# Tuning a nanobody against a bacterial DUF4406 protein

Target, a bacterial DUF4406 domain-containing protein: MSNQRKRETLQVATGEVRGLKVYISGPVTGRPRRNEPAFRRAAERIRAAGHEPLVPLDVVPEGVEGWHEAMRHCLTYLPTCDAVAMLDGWEGSRGARVELIVARACGLAEMRVGGKGSAL

Starting nanobody: QVQLVESGGGLVQAGGSLRLACIASGRPFILEVRAWFRQAPGKEREFVAAIDWTGSKTYYGESVKGRFTISRDNAKNTVYLQMNRLKPEDTAVYFCAATPTLDVRPDDQDEYDFWGQGTQVTVSS

A model of the two together, with the target as the first chain:
Amino acid sequence: MSNQRKRETLQVATGEVRGLKVYISGPVTGRPRRNEPAFRRAAERIRAAGHEPLVPLDVVPEGVEGWHEAMRHCLTYLPTCDAVAMLDGWEGSRGARVELIVARACGLAEMRVGGKGSAL
Amino acid sequence: QVQLVESGGGLVQAGGSLRLACIASGRPFILEVRAWFRQAPGKEREFVAAIDWTGSKTYYGESVKGRFTISRDNAKNTVYLQMNRLKPEDTAVYFCAATPTLDVRPDDQDEYDFWGQGTQVTVSS
Repeated sequence: MSNQRKRETLQVATGEVRGLKVYISGPVTGRPRRNEPAFRRAAERIRAAGHEPLVPLDVVPEGVEGWHEAMRHCLTYLPTCDAVAMLDGWEGSRGARVELIVARACGLAEMRVGGKGSAL
Repeated sequence: QVQLVESGGGLVQAGGSLRLACIASGRPFILEVRAWFRQAPGKEREFVAAIDWTGSKTYYGESVKGRFTISRDNAKNTVYLQMNRLKPEDTAVYFCAATPTLDVRPDDQDEYDFWGQGTQVTVSS
């Protein structure tokens, strides 16, 4: 067992808290390039809050075009995160719904980037 | 579902101190902002203090600035309110609140999803 993880936890006692890795989940299919701005904006807000965002669009290799293959790549990264952040519209996205189920099964914490009526 | 439970309230003489605690439990949400509000009889709920997830950004209502200190211990899922130099005007039910939402206005009670049932603080003359 690595003492590095214990030392990171000890920093909480001094009032300093290390950021979390946050997987951003939201609609992509039917919104390829158009929804990338929503992912990027969420990533900036998550980073500004002191967390480390993971944008799924960045972890799918170039040349991967099918939904199933893209999902296979994304699901290899999702369990390595500490939390999931759901973007607006996630309820209508097959991929985002799957990701939330997996995140909950893996015990990831949940975060909201924006609530109902978020304008970003 | 997240449950918030306050403790540490009670009766204290003016000039005294109290420390409130609020423990969060339930589903694993990142509680980005934790806050205290208070409500005296016949008055609107008033913002007291808030703290972000890292503990580095703190916010205070004008009436408590300099006297109250908010802090959090994420390992214990607990937020604290140290109340010093208490005045009769601080008499109220104190509620803790939390939100998993980024970029909220910390003094806006409508931004908070989770609320405790409150703890009474009474400051006698």

The site centred on the target's Ala109–Arg112 stretch, where the nanobody's CDR1 and CDR3 made backbone hydrogen bonds. Around it lay hydrophobic Leu20 and Ile46, with His51 and Arg45 offering polar partners. Numbering is sequential along each chain, with no antibody scheme applied.

All structures and binding changes here were computed, and none was measured. Each trial modified the incumbent, the best design so far, and was compared with it.

## Trial 1

Isoleucine 30 to valine shortened a CDR1 side chain that rested on the target's Leu20, Ala83, Ala109 and Met111. The predicted effect was positive, and the variant became the incumbent. Val30 gave up Ala83 but kept the other contacts and the backbone hydrogen bond to Glu110. The smaller residue may have fitted this hydrophobic patch more comfortably.

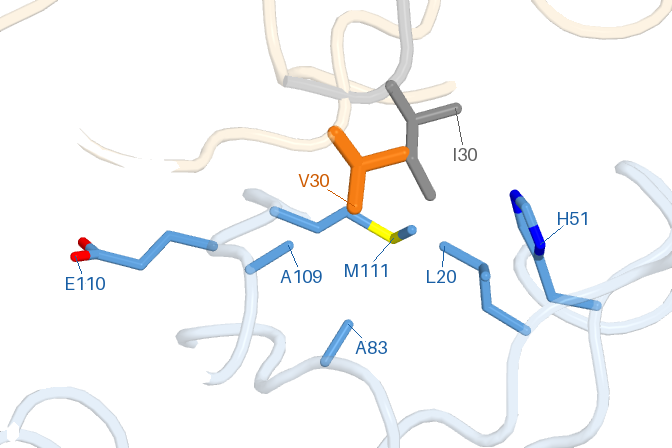
Isoleucine 30 to valine near Leu20, Ala83, Ala109 and Met111, with the old side chain gray, the new one orange and target residues blue. Only one of the repeated predictions is pictured each time, with dashes for its possible hydrogen bonds; only those that persist from model to model count as bonds in the text.

## Trial 2

Proline 28 to asparagine replaced a CDR1 residue that touched the target's Ala109 and paired its backbone with Glu110. This design was predicted to bind more tightly and was carried forward. Asn28 kept both contacts and added hydrogen bonds to the target's Gly107 and Leu108 backbone, probably because its amide can donate where proline cannot. The pose also shifted, moving the binder's Trp53 onto Leu20.

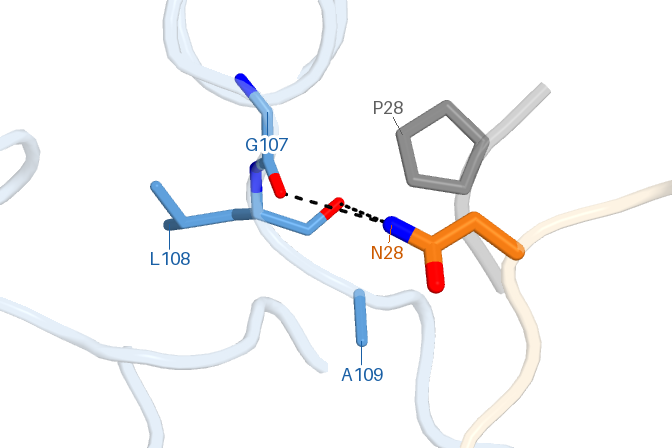
Proline 28 to asparagine beside the target's Gly107, Leu108 and Ala109.

## Trial 3

Three substitutions came together: arginine 27 to asparagine, phenylalanine 29 to tyrosine and tryptophan 53 to serine. On the target, Arg27 had formed a salt bridge with Glu110, Phe29 had touched Glu110 and Leu120, and Trp53 had met Leu20, His51 and the Arg18 backbone. The predicted effect was strongly negative. No reliable pose emerged, so the loss could not be assigned to any one change.

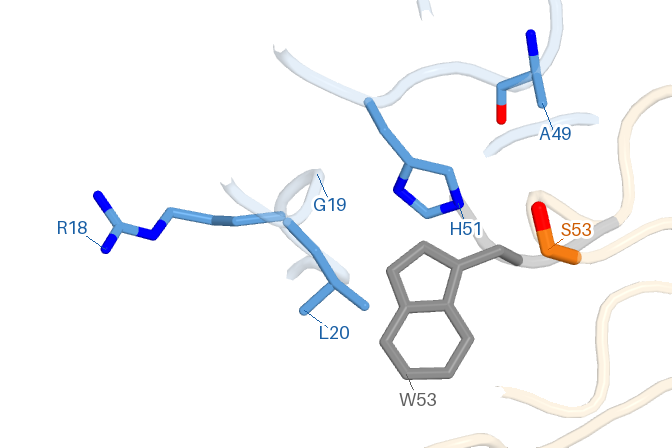
Tryptophan 53 to serine near the target's Arg18, Leu20 and His51.

## Trial 4

This trial combined asparagine 28 to glutamine, leucine 102 to histidine and aspartate 110 to proline. Asn28 had bonded to the target's Gly107 and Leu108, while in CDR3, Leu102 had leaned on Arg45 and Ile46 and Asp110 had made a backbone hydrogen bond to Lys116. The variant was predicted to bind far more weakly. It could not be placed with confidence, and any of the three substitutions might have been responsible.

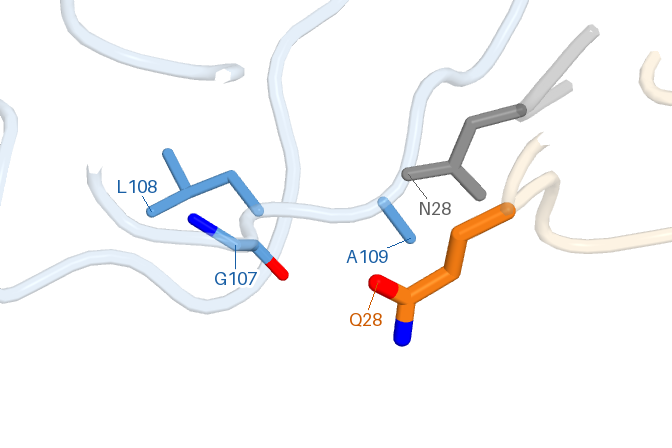
Asparagine 28 to glutamine beside the target's Gly107, Leu108 and Ala109.

## Trial 5

CDR2 received aspartate 52 to phenylalanine, tryptophan 53 to tyrosine and serine 56 to glycine. Only Trp53 had steadily engaged the target, at Leu20, His51 and the Arg18 backbone. The predicted effect was positive, and all three entered the incumbent.

Tyr53 still covered Leu20 and His51 but lacked the Arg18 bond, and Phe52 and Gly56 made no lasting contact. Elsewhere, the binder's Arg27 gained a hydrogen bond to the Ala119 backbone and Phe29 left Leu120. These contacts did not clearly explain the gain or single out one substitution.

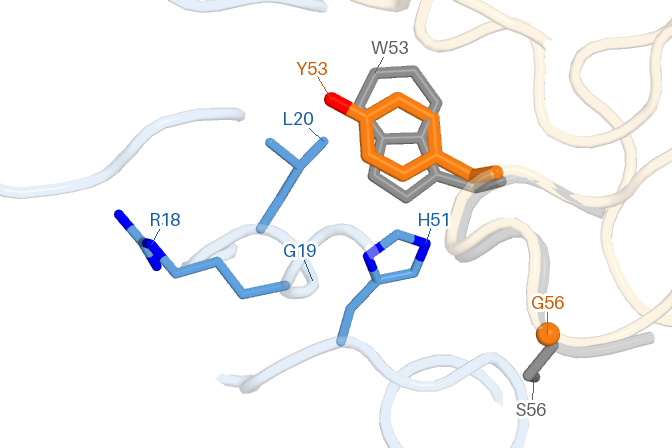
Tryptophan 53 to tyrosine and serine 56 to glycine, with the target's Arg18, Leu20 and His51.

## Trial 6

Glutamate 32 to asparagine removed the charge from a CDR1 residue hydrogen-bonded to the target's His51. The predicted effect was about neutral, and the incumbent stayed. Asn32 made the same bond, suggesting that a polar group was enough here.

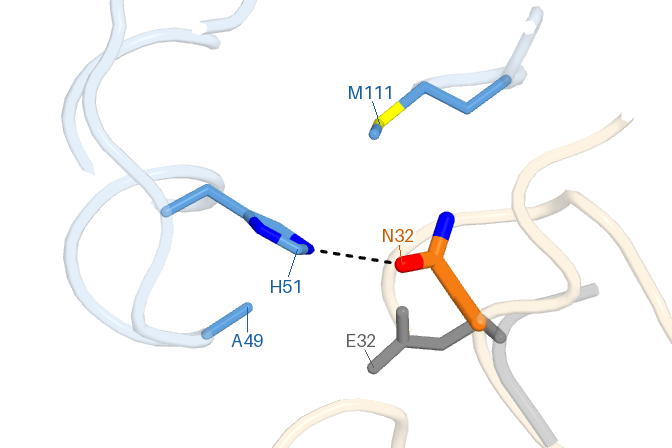
Glutamate 32 to asparagine near the target's His51 and Met111.

## Trial 7

Valine 30 to isoleucine was joined by leucine 102 to glutamate and glutamate 111 to glycine. Val30 had sat on the target's Leu20, Ala109 and Met111, Leu102 had lain against Arg45 and Ile46, and Glu111 had only grazed Lys116. This combination was predicted to bind much more weakly, with no trustworthy pose. It undid the first gain and put a charge where leucine had met Ile46. Both may have hurt, but the individual effects were not separable.

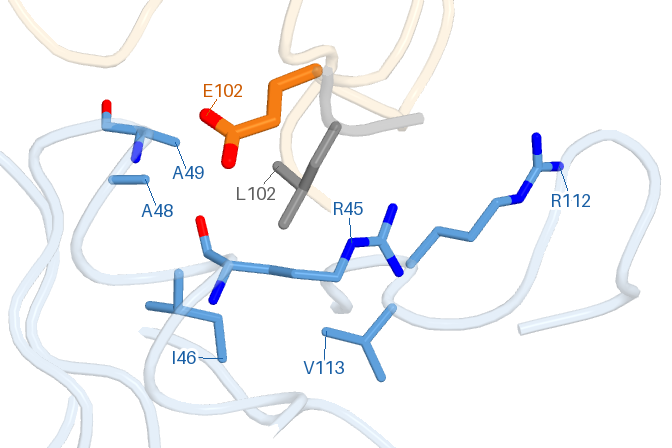
Leucine 102 to glutamate, laid onto the earlier design's pose, near the target's Arg45 and Ile46.

## Trial 8

Threonine 101 to valine altered a CDR3 residue that hydrogen-bonded to the target's Arg112. The predicted effect was negative. Val101 is similar in shape and still touched Arg112, but it has no hydroxyl, so the missing bond was the likely cost.

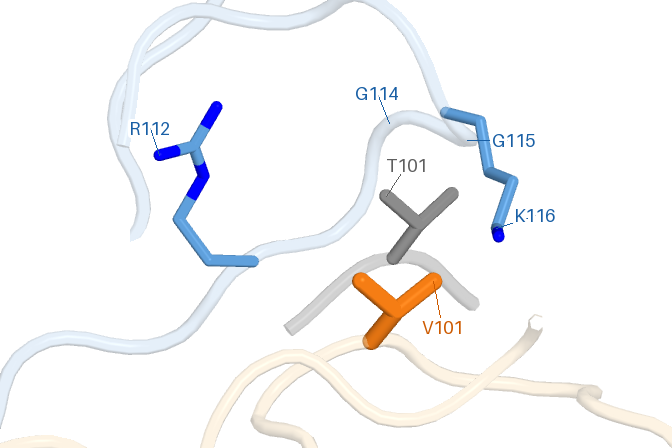
Threonine 101 to valine beside the target's Arg112.

## Trial 9

Asparagine 28 to aspartate changed the amide that bonded to the target's Gly107 and Leu108 backbone. The design was predicted to bind more weakly. Asp28 retained the Ala109 and Glu110 contacts but lost both of those bonds. A charged carboxylate cannot donate to backbone carbonyls, which probably explains why matching size was not enough.

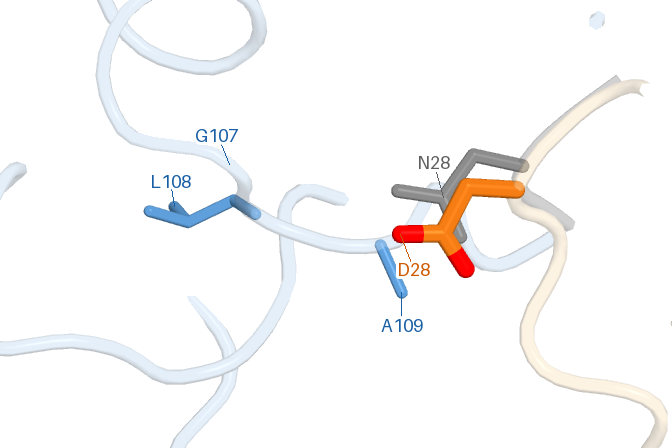
Asparagine 28 to aspartate beside the target's Gly107, Leu108 and Ala109.

## Trial 10

Proline 106 to valine changed a CDR3 residue with no steady target contact. Predicted binding was essentially unchanged, so proline stayed. Val106 also made no consistent contact, which presumably left little to gain or lose.

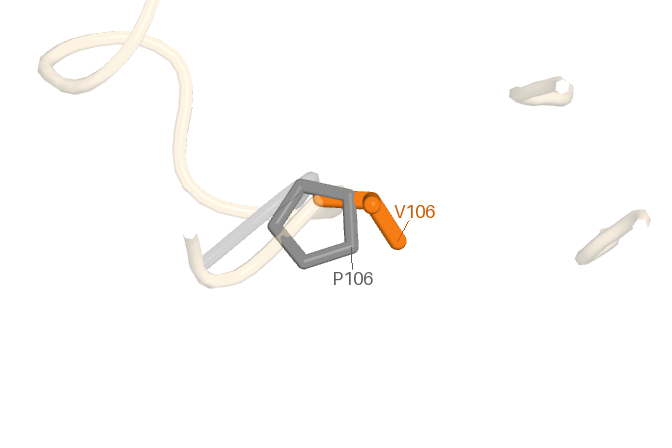
Proline 106 to valine, with no target residue close enough to draw.

## Trial 11

Arginine 27 to lysine accompanied asparagine 28 to glycine and aspartate 110 to tyrosine. The old residues had held the target at Glu110 and Ala119, at Gly107 through Glu110, and at Lys116, respectively. The predicted effect was heavily negative. Lys27 found no stable partner despite its charge, Gly28 kept only the backbone bond to Glu110, and Tyr110 merely brushed Lys116. New CDR3 contacts with Arg112 apparently could not offset these combined losses.

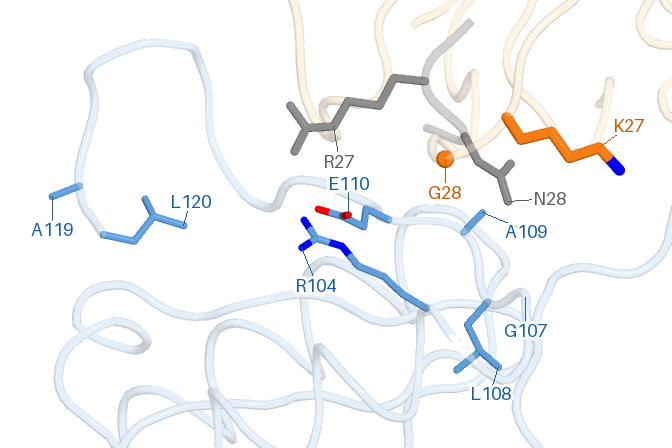
Arginine 27 to lysine and asparagine 28 to glycine, with the target's Gly107–Glu110 stretch and Ala119.

## Trial 12

Asparagine 28 to tryptophan put a large ring in place of the amide that met the target's Gly107, Leu108 and Ala109. This variant was predicted to bind far more weakly. Trp28 lost all three contacts, keeping only its backbone bond to Glu110. The ring was probably too bulky to sit where asparagine had.

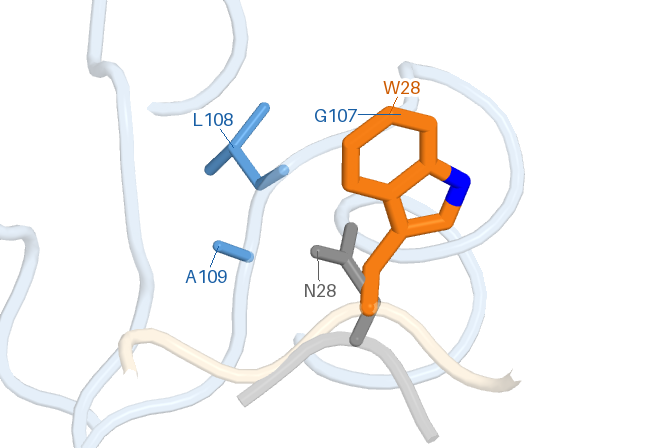
Asparagine 28 to tryptophan beside the target's Gly107, Leu108 and Ala109.

## Trial 13

Tyrosine 53 to aspartate replaced the CDR2 ring lying on the target's Leu20 and His51. The predicted effect was sharply negative. Asp53 made no steady contact, the pose shifted, and the binder's Arg27 lost its salt bridge to Glu110. A short, charged side chain is a poor cover for leucine, and the ring may also have steadied the whole binder.

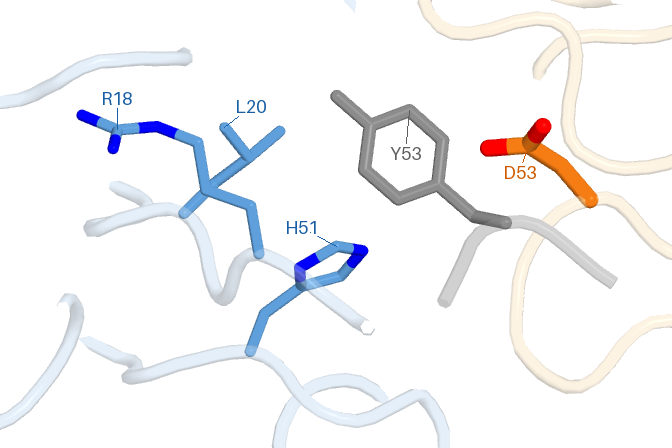
Tyrosine 53 to aspartate near the target's Leu20 and His51.

## Trial 14

Arginine 27 to serine removed a side chain that bonded to the target's Glu110 and Ala119 but also lay near the like-charged Arg104. The result was predicted to bind more weakly. Ser27 held nothing consistently, and neighbouring Asn28 lost Gly107, Leu108 and Ala109. Arginine's anchoring of CDR1 therefore seemed to outweigh any repulsion.

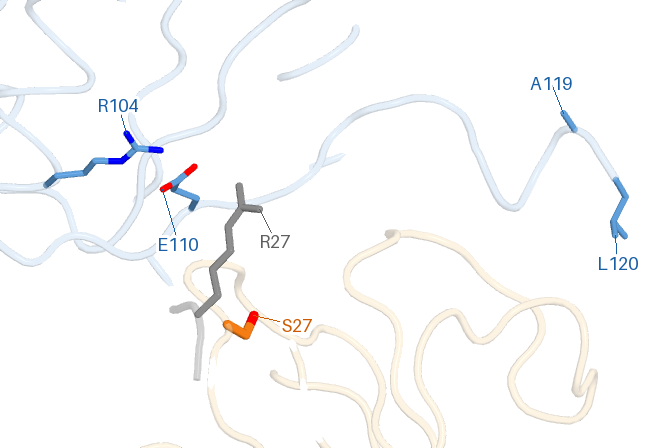
Arginine 27 to serine near the target's Arg104, Glu110 and Ala119.

## Trial 15

Aspartate 103 to isoleucine exchanged a CDR3 residue that formed a salt bridge with the target's Arg45. The predicted effect was negative, and the incumbent stood. Ile103 made no lasting contact, so it likely gave up the charge pair without gaining any packing.

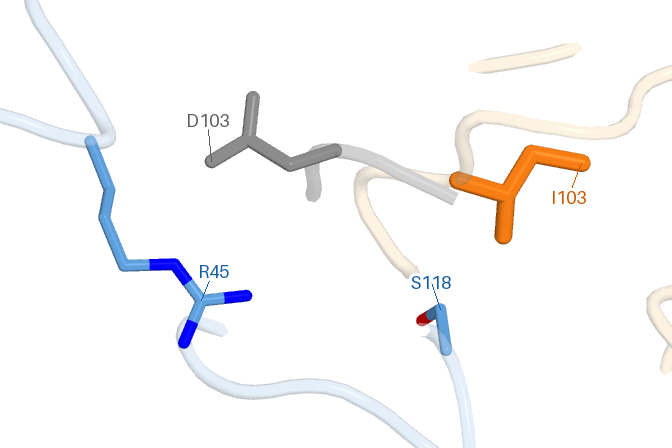
Aspartate 103 to isoleucine near the target's Arg45.

## The final design and what the target wants

The best design came from trial 5 and carried Asn28, Val30, Phe52, Tyr53 and Gly56. It was predicted to bind much more tightly than the starting nanobody, with a moderately confident interface.

Final nanobody: QVQLVESGGGLVQAGGSLRLACIASGRNFVLEVRAWFRQAPGKEREFVAAIFYTGGKTYYGESVKGRFTISRDNAKNTVYLQMNRLKPEDTAVYFCAATPTLDVRPDDQDEYDFWGQGTQVTVSS

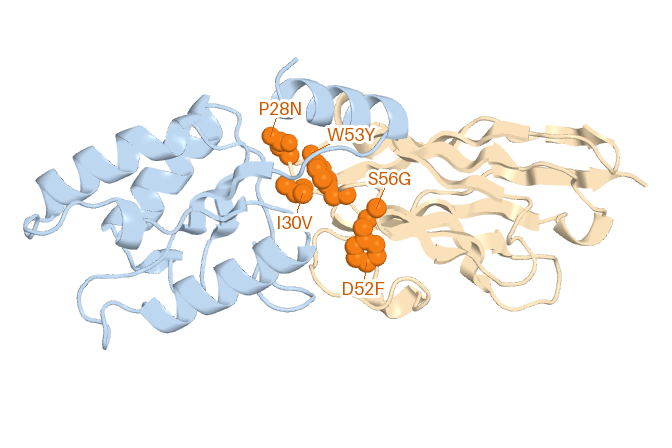
The final complex, with the target pale blue, the binder pale orange and side chains that differ from the start as orange spheres.

In CDR1, the predictions favor arginine at 27 to pair with the target's Glu110, and a small donating amide at 28 for the Gly107 and Leu108 backbone. At 30, they favor a compact hydrophobe against Leu20, Ala109 and Met111. In CDR2, they favor an aromatic ring at 53 over Leu20 and His51.

In CDR3, they favor a hydroxyl at 101 for the target's Arg112 and an acid at 103 for Arg45. Leu102 looks worth keeping against Ile46, although it was never changed alone. Position 32 tolerated a neutral polar residue, and 106 tolerated valine.

The modelled results argue against an acid or a bulky ring at 28, a small acid at 53, a short side chain at 27, and trading the polar groups at 101 or 103 for hydrocarbon.